The target is a bacterial antitoxin.

Target sequence: MTIKWVKTDPLVLNGEPFCYGSRLTVRQVLELRRAGYTVTDLLKDYPELRQVGIAEAYAYAAAHRDHYADLFAADGSLHGPGFTEAEASALPPHLLVPGVVVKVAATA

Starting minibinder: SLPLSKKEREILKEILAAAYKAADNGYLGALMKVSSEKSEDKVDDFFHPIYEALFAFNSYLKELDRIERERENQ

Backbone model:
């Protein structure tokens, strides 16, 4: 059985996609990121979130841009800090979406 | 009164945090070692019940904290 790190359930959070193990929607996680929460900050302040779950939520947003358009910058990156390259080295390569999953503070 | 004291819940939250870290390291480490969808499914099958148990335990501790807070606000 494959673990689904982003889940949908019509009885949970009005059907909004949410992070497995938590009551946080993908949108809520993206909004925290936009507000400046790093991956380290999320893991510290939201112990129900898992590192792989955060990465999958960010990748989910990139796969569903029409639902999350307000959270993307004009250059196609996701607002706010993502995984650093060091943090991303622990992730399966298919999750390493540049500017979305992997993004250190604003680059010039 | 609650089945677990505040002190016991704090200790268990520390144990839970360590267990989460161990599970994440084991899961991601195992995924990095496999090269096929079949092998990834086996890693998921192994770790799925582990995560279910950890999430259920986290939810239980959070519920006890909520009940205590409500009792103090009566």
């Amino acid at each position: 059985m494959t673990i689904k790190w982003v889940k949908t359930d019509p009885l949970v959070l009005n059907g909004e996609p949410f992070c497995y193990g938590s009551r946080l929607t993908v949108r809520q996680v993206l909004e925290l990121r936009r507000a400046g929460y790093t991956v380290t900050d999320l893991l510290k302040d939201y112990p129900e979130l898992r590192q792989v779950g955060i990465a999958e939520a960010y990748a989910y947003a990139a796969a569903h841009r029409d639902h999350y358009a307000d959270l993307f910058a004009a250059d196609g990156s996701l607002h706010g800090p993502g995984f650093t390259e060091a943090e991303a080295s622990a992730l399966p390569p298919h999750l390493l979406v540049p500017g979305v999953v992997v993004k250190v503070a604003a680059t010039a | 009164s609650l089945p677990l004291s505040k002190k016991e819940r704090e200790i268990l939250k520390e144990i839970l945090a360590a267990a989460y870290k161990a599970a994440d390291n084991g899961y991601l480490g195992a995924l990095m070692k496999v090269s096929s969808e079949k092998s990834e499914d086996k890693v998921d099958d192994f770790f799925h019940p582990i995560y279910e148990a950890l999430f259920a335990f986290n939810s239980y501790l959070k519920e006890l904290d909520r009940i205590e807070r409500e009792r103090e606000n009566q």

All structures and outcomes here are model predictions, and none has been checked by experiment.

Round 1 makes D44F in the binder's second helix, where D44 rests against target T2 and I3 and hydrogen-bonds to the I3 backbone. The mutation is expected to hurt. The ring reaches target K4 and W5, and binder D41 forms a salt bridge with K4, but binder Y27 and H48 both leave I3. Here the new contacts apparently fail to repay the lost hold on the target's N-terminus.

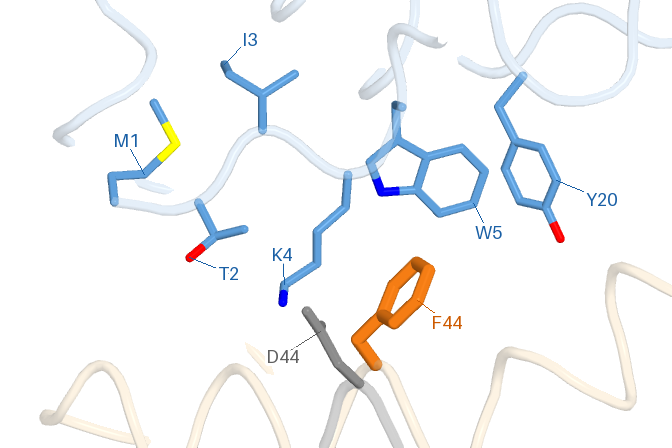
D44F near target T2, I3, K4 and W5, with the old side chain gray, the new one orange and target residues blue. Dashes in these pictures mark polar contacts in a single prediction; the description keeps to bonds found in a majority of the models.

Round 2 tries D41E+D44S, changing the binder's hydrogen-bond partners for target T2 and I3, respectively. The result is a predicted loss. E41 only grazes T2, while S44 stays against T2 and I3 without the backbone bond. Losing both polar anchors may be the cause.

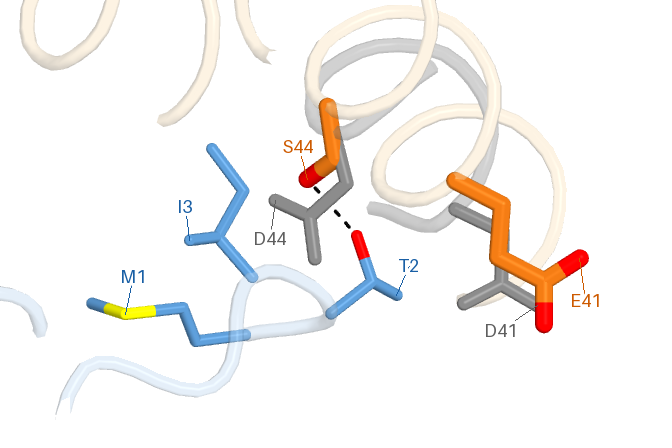
D41E+D44S beside target M1, T2 and I3.

Round 3 tests F55Q, replacing a second-helix ring that lies against target Y20, G21 and R50. This is expected to hurt badly. No reliable binding arrangement emerges, which suggests that the starting design leans on the ring's nonpolar contact.

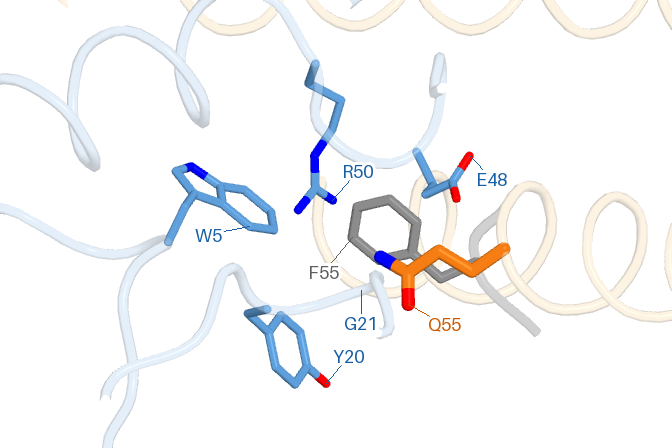
F55Q with target Y20, G21 and R50.

Round 4 moves to the first helix with D24S+L28H. Binder D24 forms a salt bridge with target R50, and L28 sits against target Q51 and V52. The predicted loss is large, and the binder cannot be placed with confidence. A charge pair and a nonpolar contact go together, so either could be responsible.

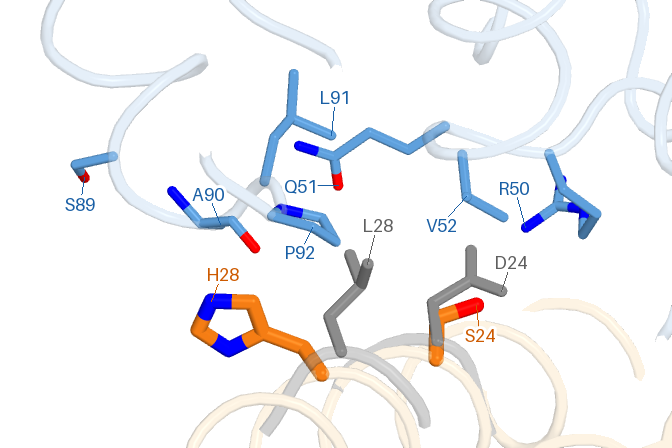
D24S+L28H laid onto the template's pose, near target R50, Q51 and V52.

Round 5, D44W, again replaces the aspartate beside target T2 and I3. It is expected to hurt. The indole meets target K4, W5 and Y20, but the I3 contacts disappear and binder F55 loses target R50. Extra bulk seems to trade contacts more than add them.

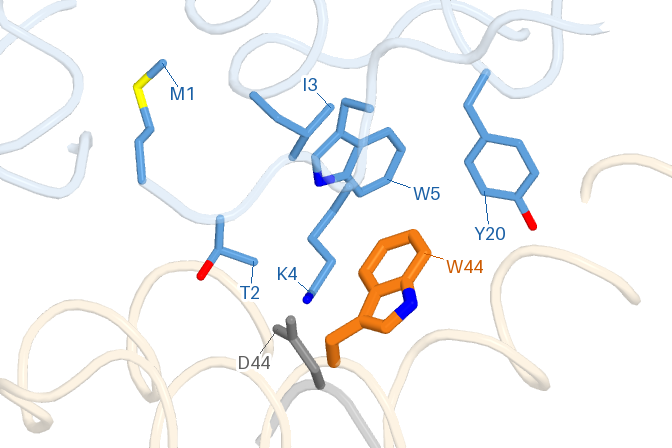
D44W with target I3, K4, W5 and Y20.

Round 6 combines M32F+S35K. Binder M32 brushes the target from S89 to P93, while S35, in a loop, has no steady partner. The pair brings a predicted loss. F32 only skims S89 and K35 finds nothing, and such faint contacts do not explain the result.

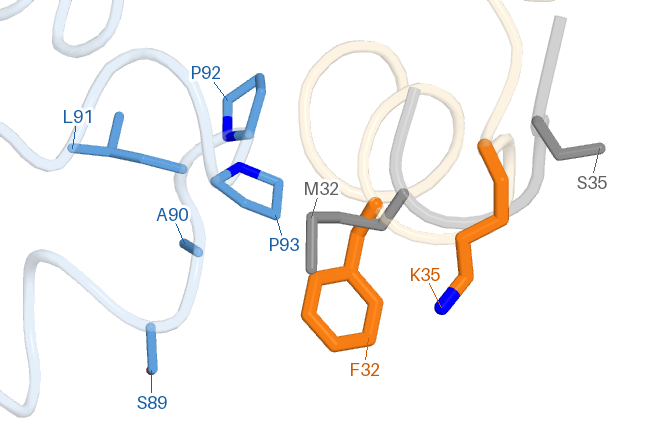
M32F+S35K near the target stretch from S89 to P93.

Round 7 pairs D44Y+E52Q. Binder D44 holds target T2 and I3, and E52 lies against target Y20 and hydrogen-bonds to it. A large loss is predicted. Y44 shifts to target K4 and W5 like the other rings, while Q52 keeps only a glancing touch on Y20. Giving up that hydrogen bond may compound the loss at I3.

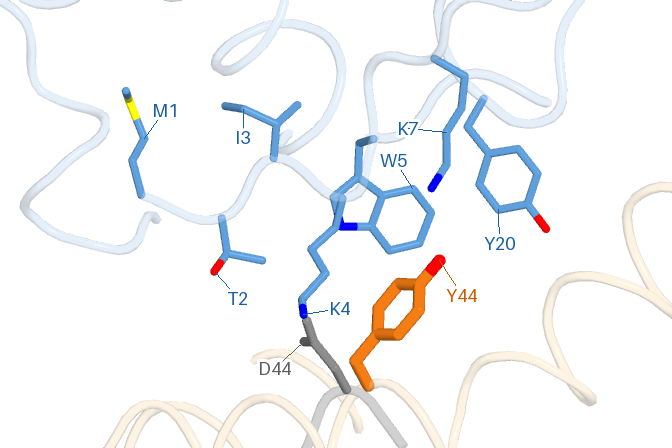
D44Y near target I3, K4 and W5.

Round 8 makes L28E+L31D in the first helix, where L28 covers target Q51 and V52, and L31 meets target P92. These mutations are expected to hurt. E28 moves to P92, D31 has no lasting contact, and binder Y27 loses both target V52 and its hydrogen bond to W5. Carboxylates probably suit this largely nonpolar patch poorly.

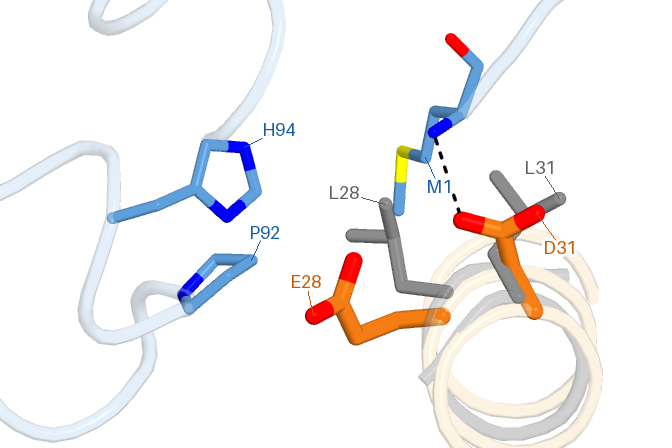
L28E+L31D near target P92 and H94, with the old binder laid onto the new pose.

Round 9 tries F55K, removing the ring from target Y20, G21 and R50. The predicted loss is large, with no dependable model of the complex. Besides lacking the ring's flat face, lysine may be repelled by R50.

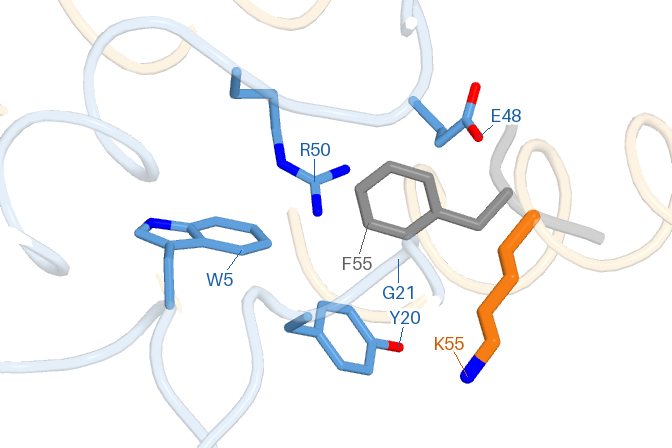
F55K with target Y20, G21, E48 and R50.

Round 10 tests F55W+K62R. Binder F55 contacts target Y20, G21 and R50, and K62 forms a salt bridge with target E48. Together they are expected to hurt badly. The binder's position becomes uncertain even though a ring and a positive charge remain. Tryptophan may be too large, but its effect cannot be separated from the arginine's.

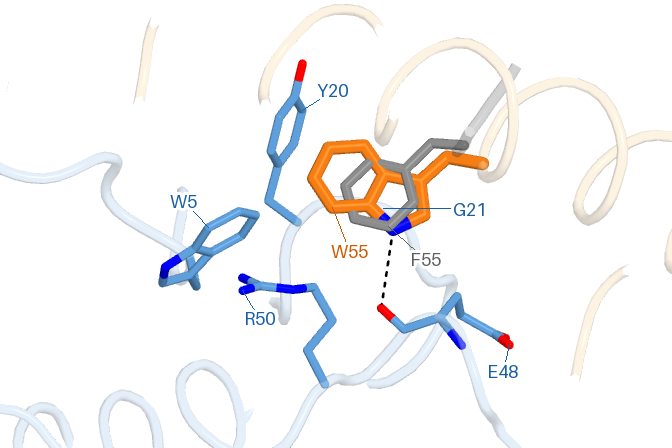
F55W near target Y20, G21 and R50.

Round 11 makes E40R, at a second-helix position with no steady target contact. It is expected to help. R40 only brushes target H94, too little to explain the gain, although reversing a charge in this acidic stretch of the binder could ease repulsion. E40R joins the template.

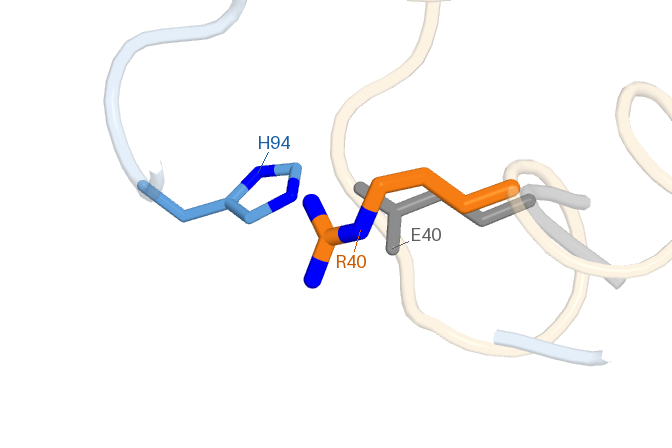
E40R beside target H94.

Round 12 combines D44F+F55N. In the template, D44 touches target M1, T2 and I3 and bonds to the backbone of the last two, while F55 lies against target Y20, G21 and R50. The outcome is a predicted gain, and both mutations are kept. F44 settles on target K4 and W5, and N55 lightly touches Y20 and G21. In the first helix, binder A17 gains target P47, binder Y20 gains target E48, and binder D24 exchanges its R50 salt bridge for a bond to the target's Q51 backbone. D44F was unfavorable in round 1, as were the earlier replacements of F55, so the benefit probably comes from a reseating of the binder that depends on the combination, perhaps including R40.

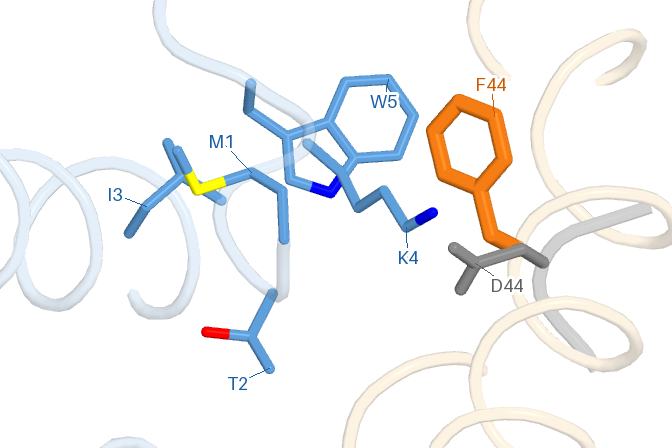
D44F near target I3, K4 and W5.

Round 13 tries A17K+F44V, where binder A17 meets target P47 and F44 covers target K4 and W5. This is expected to hurt badly. The binder adopts a different pose, with K17 lacking a steady partner and V44 just reaching target L11. Lysine may not fit the alanine's space, and valine may be too short to replace the ring.

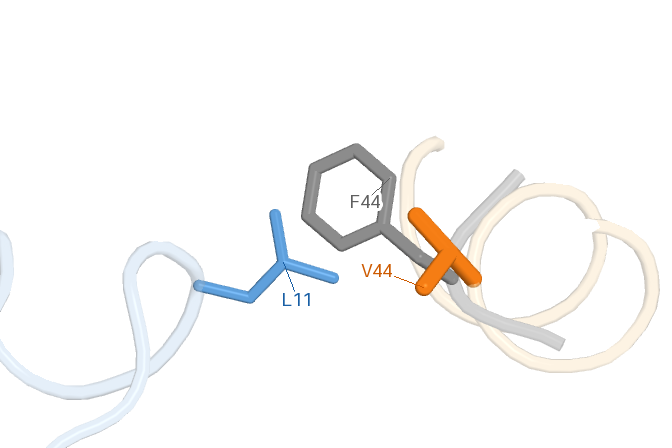
F44V near target L11, with the old binder laid onto the new pose.

Round 14 makes Y20D+R40L. The binder's Y20 lies across target P47, E48 and R50, and its R40 skims target H94. A large predicted loss follows, and no convincing pose is found. Aspartate removes a broad contact and brings negative charge near E48, a plausible cause, though the helpful arginine goes too.

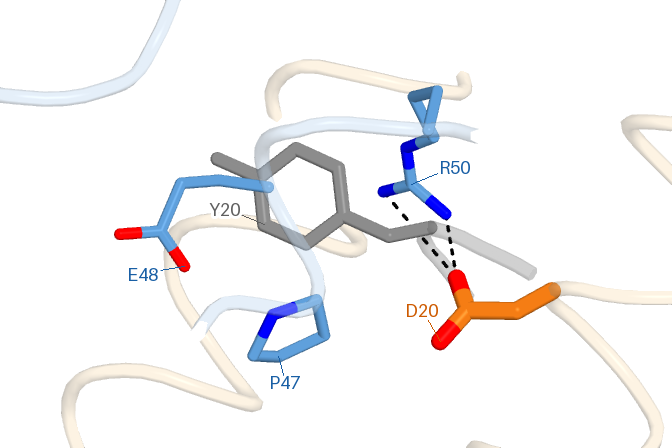
Binder Y20D with target P47, E48 and R50.

Round 15 tests D45E, at a binder position that now has no steady partner. It is expected to make no real difference. E45 also stays clear of the target and keeps the same charge, so the template is unchanged.

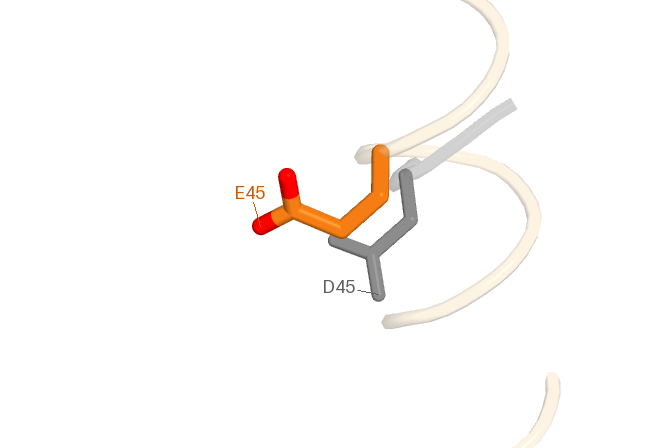
D45E, with no target residue close enough to be drawn.

Round 16 pairs Y27L+E52A. Binder Y27 contacts target W5 and V52 and hydrogen-bonds to W5, while E52 bonds to target Y20. The predicted loss is large. L27 keeps both nonpolar contacts and A52 grazes Y20, but neither can make the hydrogen bond. The first helix also loses contacts with target P47 and R50, suggesting that one or both bonds help position the binder.

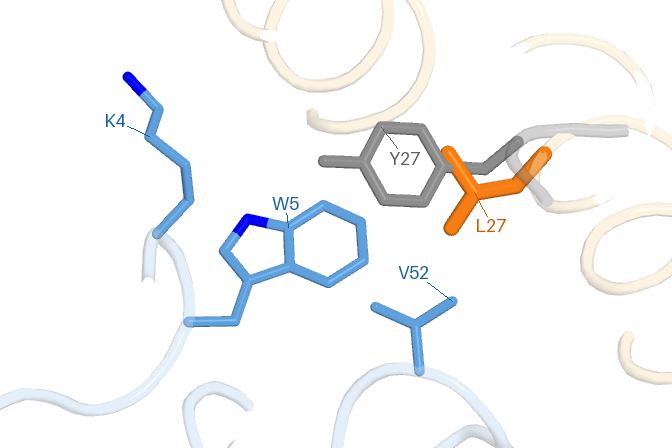
Y27L beside target K4, W5 and V52.

Round 17 makes M32R+Y51F. Binder M32 rests on target L91 and P92. Binder Y51 touches target W5, Y20 and R50, with hydrogen bonds to R50 and to the backbone of Y20 and E48. The pair is expected to help and enters the template. R32 keeps L91 and P92 and adds a bond to the target's A90 backbone, while F51 keeps W5 and R50 without the hydroxyl's bonds. Binder D24 and N25 both gain bonds to target Q51. The added polar contacts may outweigh those lost, but neither mutation is tested alone.

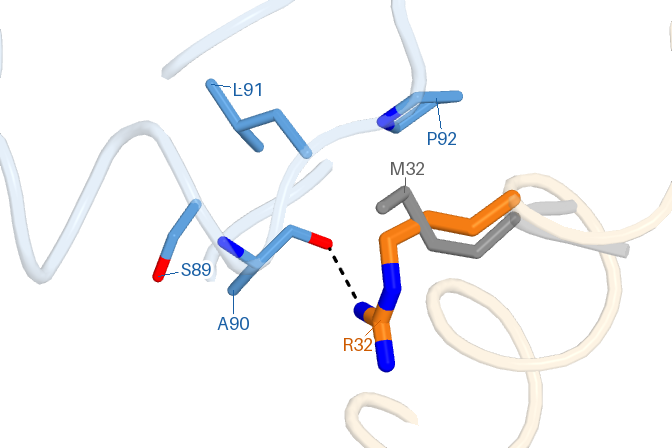
M32R with target A90, L91 and P92.

Round 18 tests Y27F, removing only the hydroxyl from the binder residue that bonds to target W5 and lies against W5 and V52. It is expected to hurt badly. F27 keeps both ring contacts, but the bond is gone and the first helix again loses contacts with target P47 and R50. The hydroxyl therefore seems to set the alignment of that helix.

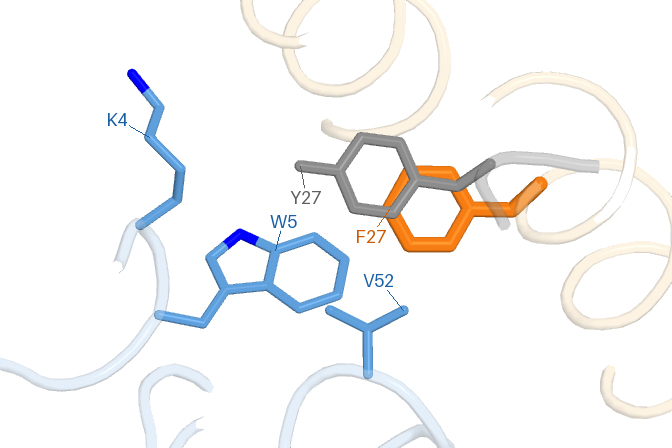
Y27F beside target K4, W5 and V52.

The best design is the round 17 template, carrying M32R+E40R+D44F+Y51F+F55N. It shows a large predicted gain over the start, and its interface is modelled with confidence.

Final sequence: SLPLSKKEREILKEILAAAYKAADNGYLGALRKVSSEKSRDKVFDFFHPIFEALNAFNSYLKELDRIERERENQ

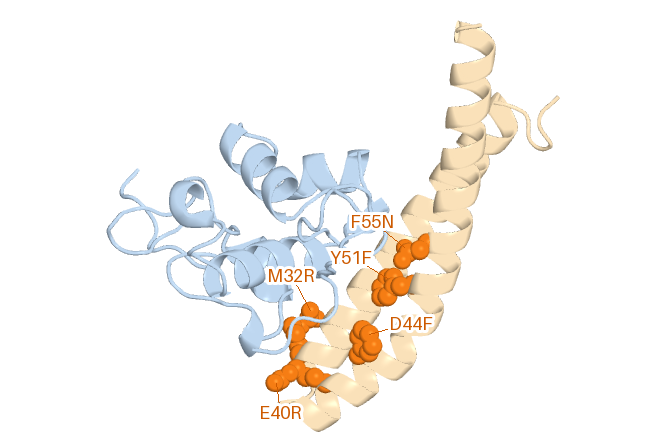
The final complex, with the target pale blue, the binder pale orange and side chains that differ from the start as orange spheres.

The predictions favor a binder that surrounds target W5, using tyrosine at binder position 27 for its hydrogen bond and the rings of F44, H48 and F51 for contact. Along the first helix, they favor small A17 against target P47, an aromatic at 20 across target P47, E48 and R50, and polar D24 and N25 bonding to target Q51. Nonpolar L28 and L31 suit target V52, L91 and P92, with R32 reaching the A90 backbone. On the second helix, arginine is preferred to glutamate at 40, and binder D41 and K62 complement the charges of target K4 and E48.

The predictions argue against removing the Y27 hydroxyl or placing acids at both 28 and 31, and every paired change involving binder 17, 20, 24 or 52 fares poorly. Binder positions 44 and 55 are best considered together, since phenylalanine at 44 is favored only alongside N55 and R40.